Designing a nanobody against a Coriobacteriales winged helix-turn-helix protein

The target was a winged helix-turn-helix domain-containing protein from Coriobacteriales.

Target sequence: MRAHLARSERSSERAVVGFSCGTSIDFGAREARVNGRPVELARKDFDIVALLAKRPGQVFDRAMVHDLAWDEPGDPSVVTEHIRRIRRAFAQAGCETDPIATQWGVGYSWRA

Starting nanobody, numbered sequentially along the chain: EVQLVESGGGLVQAGGSLRLSCVASGITFGLYPLAWYRQPPGNERDWVATIYRDRTLYADSVKGRFTVSRDNAKNTLYLQMNSLEPEDTATYYCWDHREGIWGQGTLVTVSS

Nothing was tested in the laboratory, and all structures and effects on binding described here are computed predictions.

The first design carried R55L in the nanobody's CDR2, where the arginine had formed salt bridges with target D61 and D67. Predicted binding was reduced relative to the starting design, and the complex could not be modelled reliably. Leucine is uncharged, so the two acidic target residues probably lost a useful partner.

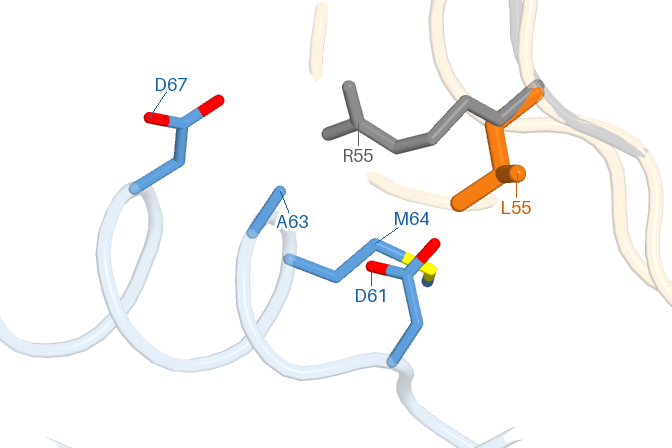
R55L is overlaid on the earlier pose near target D61 and D67, with the old side chain gray, the new one orange and target residues blue. The close-ups each come from a single predicted structure, whose polar contacts are dashed; the discussion ignores those that don't recur across predictions.

Also in CDR2, Y52M replaced a tyrosine that lay against the target's helical residues M64, D67 and L68 and formed a hydrogen bond with D67. The mutation was predicted to diminish binding, and the nanobody's placement became uncertain. Methionine is hydrophobic, but it lacks the flat ring and hydroxyl that presumably suited this partly nonpolar, partly charged surface.

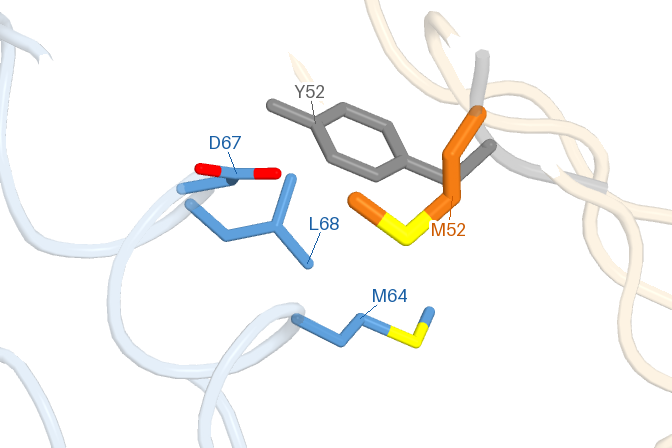
Y52M is shown with target M64, D67 and L68.

A35I+Y52I changed the same tyrosine together with a CDR1 alanine that only grazed target Q58. Predicted binding fell, and no dependable pose emerged. Isoleucine could not supply the tyrosine's hydrogen bond to target D67, and the added bulk at position 35 may have caused crowding, but the two effects could not be separated.

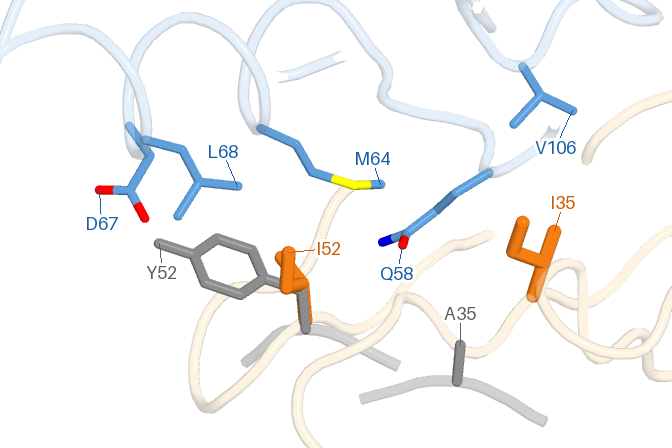
A35I+Y52I is shown with target Q58, M64, D67 and L68.

L57I altered a CDR2 leucine that rested against target V59. Predicted binding was improved, and this became the best design so far. The isoleucine kept that contact and also reached target F60, M64 and V106. Elsewhere, nanobody A35 met target Q58, and nanobody T50 touched target M64 and hydrogen-bonded to the backbone of target V59. Nanobody Y32 and P33 lost their contacts with target L68 and M64, respectively. Since leucine and isoleucine are isomers, the gain probably came from shape, with branching closer to the backbone fitting this hydrophobic patch better.

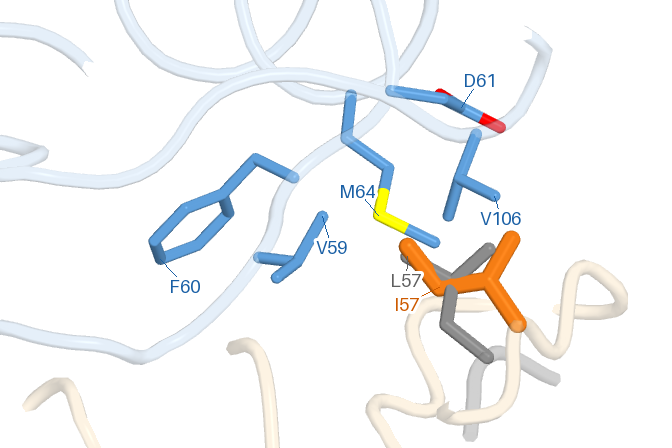
L57I is shown with target V59, F60, M64 and V106.

Built on the L57I design, H97Y changed a CDR3 histidine that nestled against target L51, K54 and F60. Its side chain hydrogen-bonded to the backbone of target L51, and its own backbone to target K54. The mutation was predicted to diminish binding and left the pose in doubt. The larger tyrosine probably could not place a polar atom where the compact histidine ring had held one.

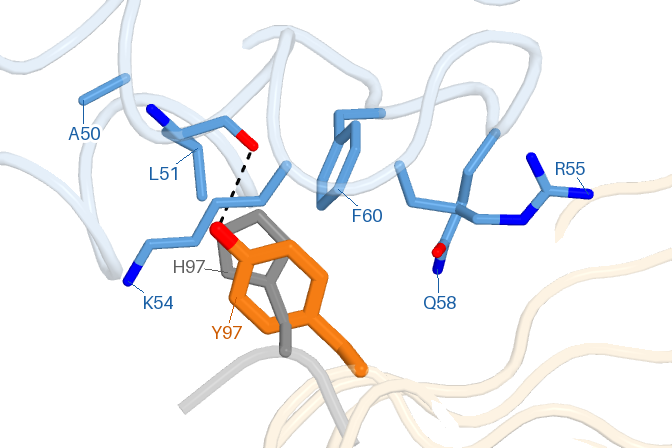
H97Y is shown with target L51, K54, Q58 and F60.

Y52S+E99D combined a change to the tyrosine beside target M64, D67 and L68 with one to a CDR3 glutamate that formed a salt bridge with target R10. Predicted binding was greatly reduced, with no trustworthy model of the complex. Serine retains a hydroxyl but has neither the reach nor the surface of tyrosine, while aspartate keeps the charge on a shorter arm. Either shortening could have contributed.

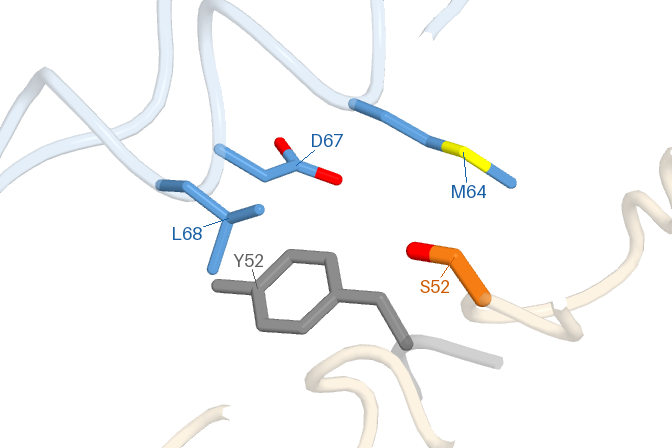
The Y52S mutation of this pair is shown with target M64, D67 and L68.

In A35I+I101L, the nanobody's alanine had by now been in contact with target Q58, and its CDR3 isoleucine had lain along target S8, E9 and R10. The pair was predicted to diminish binding sharply, and the nanobody could not be placed with any certainty. There may have been too little room for isoleucine at position 35, although that mutation was not examined alone and the altered branching at position 101 may also have mattered.

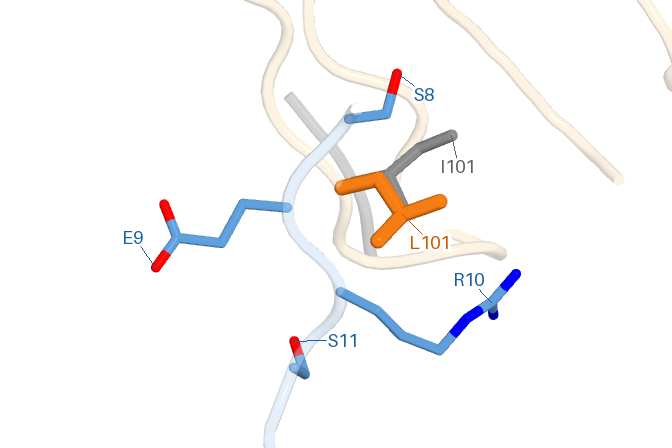
I101L is overlaid on the earlier pose beside target S8, E9, R10 and S11.

I57R replaced the CDR2 isoleucine that sat among target V59, F60, M64 and V106. Predicted binding dropped far below that of the best design so far, and the modelled arrangement was unreliable. A long, charged side chain was probably a poor match for these nonpolar neighbours, even with the acidic target D61 nearby.

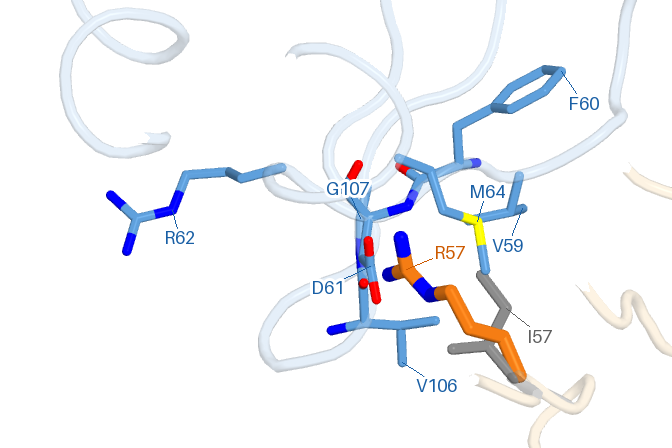
I57R is overlaid on the earlier pose near target V59, F60, D61, M64 and V106.

The next design was Y52D+R98H. The nanobody's tyrosine had hydrogen-bonded to target D67 while covering M64 and L68, and its CDR3 arginine had hydrogen-bonded to target K54 through its backbone. Predicted binding was much reduced, and no clear pose was found. Aspartate would remove the ring and bring a negative charge close to target D67, a plausible source of repulsion. The part played by R98H was unclear, since histidine could in principle make the same backbone bond.

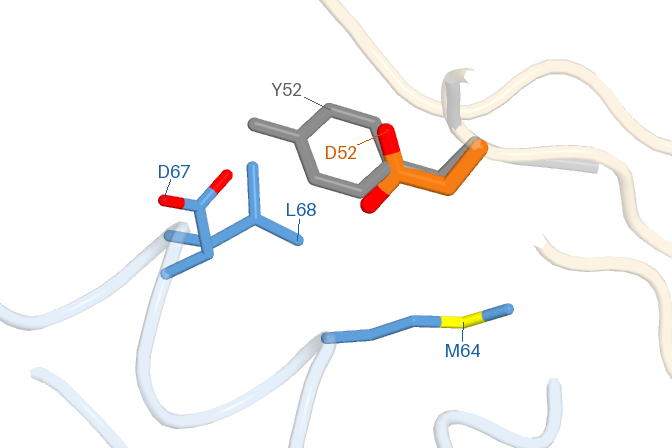
Y52D is overlaid on the earlier pose beside target M64, D67 and L68.

Y52A+I57F changed two CDR2 residues that both touched target M64, with the tyrosine extending to target D67 and L68 and the isoleucine to target V59, F60 and V106. Together they were predicted to diminish binding severely, and the complex lacked a convincing pose. Alanine probably left a gap that a ring at position 57 could not make up for, and phenylalanine may itself have been too bulky.

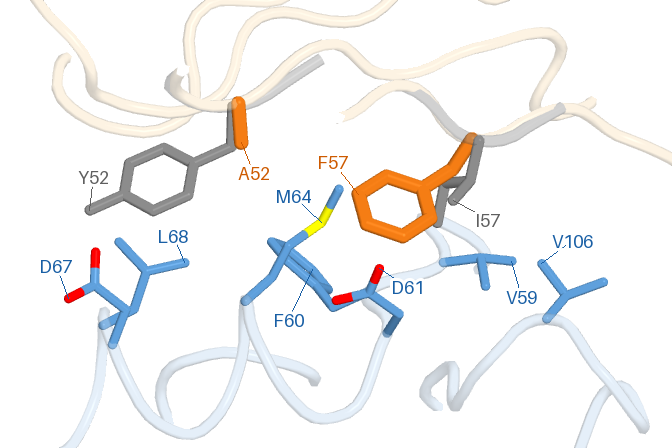
Y52A+I57F is overlaid on the earlier pose with target V59, F60, M64, D67, L68 and V106.

T50F+Y52L paired another replacement of that tyrosine with a change to a CDR2 threonine, which touched target M64 and hydrogen-bonded to the backbone of target V59. Predicted binding was far weaker, and the docking geometry was uncertain. Both new side chains lack a hydroxyl, so the likely cost was lost hydrogen bonding, perhaps compounded by crowding from phenylalanine.

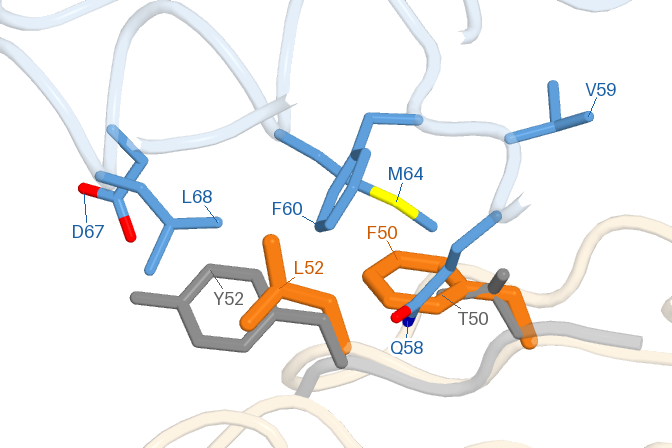
T50F+Y52L is overlaid on the earlier pose near target V59, M64, D67 and L68.

F29L+R53K changed a CDR1 phenylalanine with no consistent target contact and a CDR2 arginine that formed a salt bridge with target D67. The pair was predicted to boost binding, and both mutations joined L57I in the best design so far. Lysine preserved the salt bridge, while leucine likewise made no lasting contact. Either basic residue could evidently pair with target D67, but the contacts did not explain the gain or show which mutation produced it.

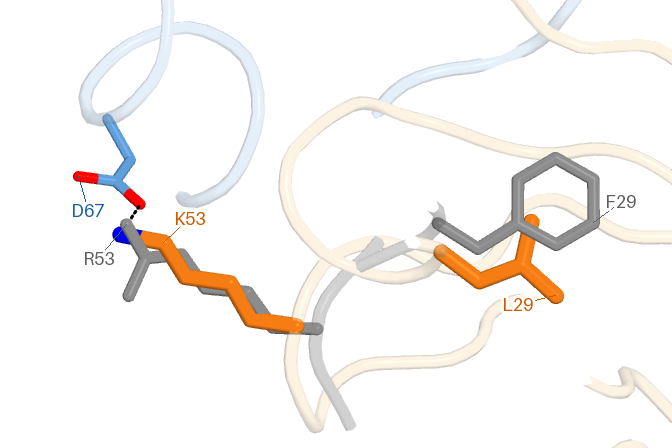
F29L+R53K is shown with target D67.

On this new background, Y52R+I57N replaced the tyrosine next to target M64, D67 and L68 and the isoleucine next to target V59, F60, D61, M64 and V106. Predicted binding declined steeply, with no well-supported pose. Arginine might have paired with target D67, but the two polar replacements probably gave up too much hydrophobic contact around target M64.

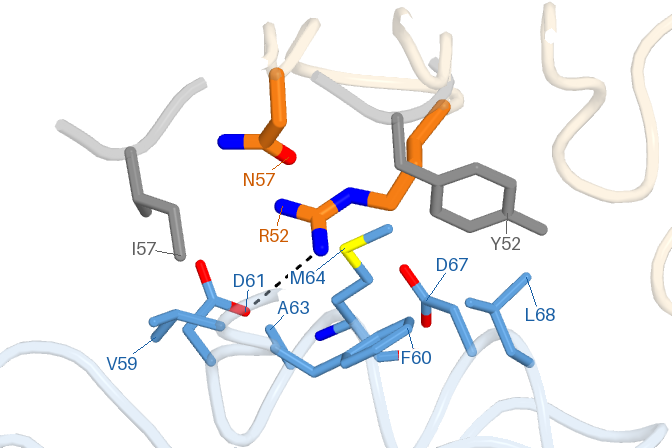
Y52R+I57N is shown with target V59, F60, M64, D67 and L68.

H97F returned to the CDR3 histidine, which lay against target L51, K54 and F60. Its side chain hydrogen-bonded to target Q58 and the backbone of L51, and its own backbone to target K54. Predicted binding was greatly reduced. Phenylalanine kept the same neighbours and added target R55, to which its backbone hydrogen bond shifted, but the side-chain hydrogen bonds disappeared. Framework W47 of the nanobody also lost contact with target Q58. Together with H97Y, this suggested that histidine's small size and ring nitrogens mattered more than aromatic surface.

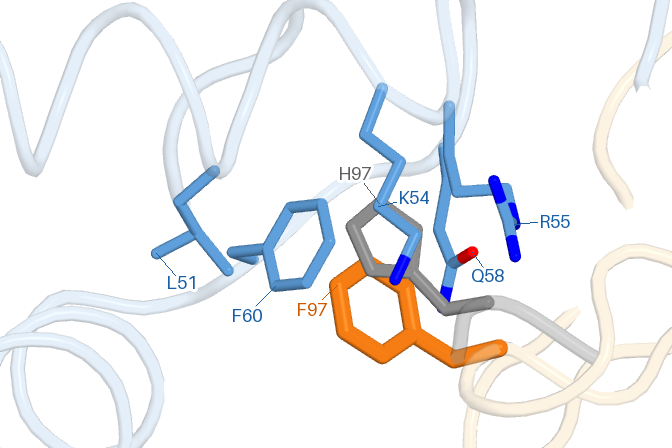
H97F is shown with target L51, K54, R55, Q58 and F60.

G100D added a side chain at a CDR3 glycine that only brushed target E9 and R10. It was predicted to boost binding and was kept in the best design so far. The aspartate formed a salt bridge with target R55, the likeliest source of the gain. Nanobody D60 also gained a hydrogen bond to target Q103, and nanobody Y37 switched its hydrogen bond from the backbone of target Q58 to the side chain. Nanobody P33 moved from target F60 to M64, and nanobody A35 lost contact with target Q58.

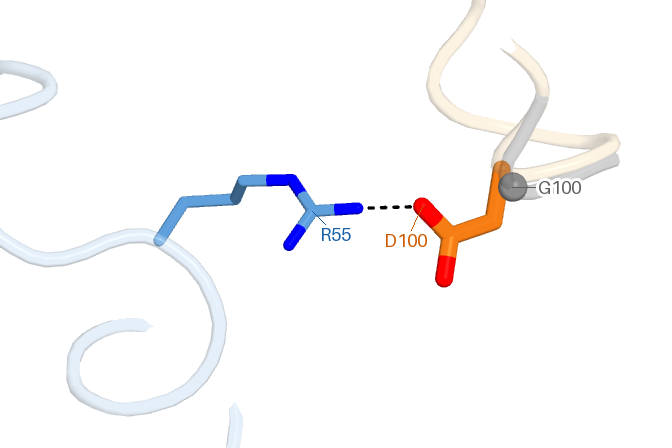
G100D is shown beside target R55, with the old nanobody overlaid on the new pose.

L31G+D54G replaced a CDR1 leucine and a CDR2 aspartate, neither of which made persistent contact with the target. Predicted binding was improved, and both mutations were retained. The glycines made no steady contacts either, so the interface offered no direct explanation. Glycine may have let the loops adopt more favorable conformations, but neither mutation could be credited individually.

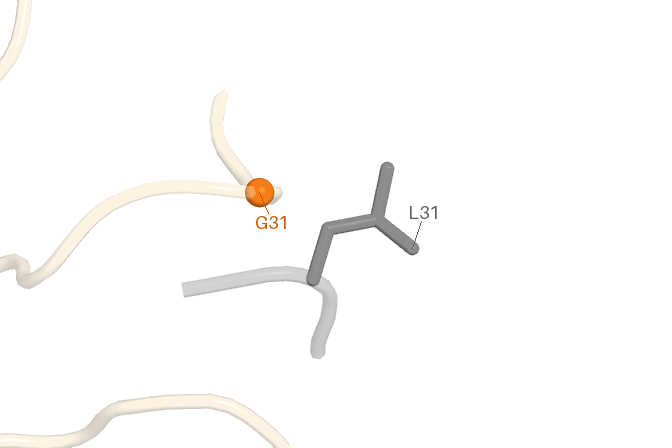
L31G is shown, with no target residue close enough to be drawn.

This last design was the best overall, carrying F29L+L31G+R53K+D54G+L57I+G100D. Its interface was modelled with confidence, and its predicted binding was far better than that of the starting nanobody.

Final sequence: EVQLVESGGGLVQAGGSLRLSCVASGITLGGYPLAWYRQPPGNERDWVATIYKGRTIYADSVKGRFTVSRDNAKNTLYLQMNSLEPEDTATYYCWDHREDIWGQGTLVTVSS

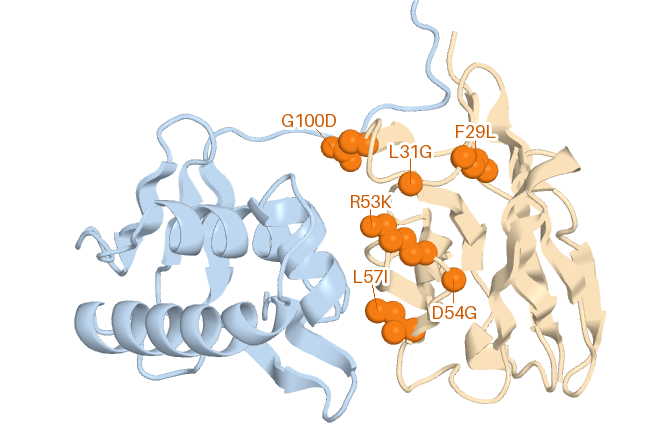
The whole final complex is shown with the target pale blue, the nanobody pale orange and the side chains that differ from the start as orange spheres.

For this target, the predictions favored a CDR2 that matched a hydrophobic surface bordered by acidic residues. Nanobody Y52 supplied a ring against target M64 and a hydroxyl for D67, while the branched aliphatic I57 covered target V59 and V106. Basic side chains at nanobody positions 53 and 55 paired with target D67 and D61, respectively, in the final model. In CDR3, the acidic D100 complemented target R55, which also lay against nanobody W95 and W102. Nanobody P33, T50 and W47 added nonpolar contact across target Q58, V59, M64 and L68, and nanobody Y37 and D60 hydrogen-bonded to target Q58 and Q103. Histidine was preferred at position 97, although in the final model it rested against target L68, so the importance of its earlier hydrogen bonds remained uncertain.

The predictions argued against replacing nanobody Y52, exchanging its R55 for leucine, putting arginine at position 57 or enlarging the ring at position 97. Bulkier residues at positions 35 and 50, and phenylalanine or asparagine at 57, also looked unfavorable, though they were seen only alongside other mutations.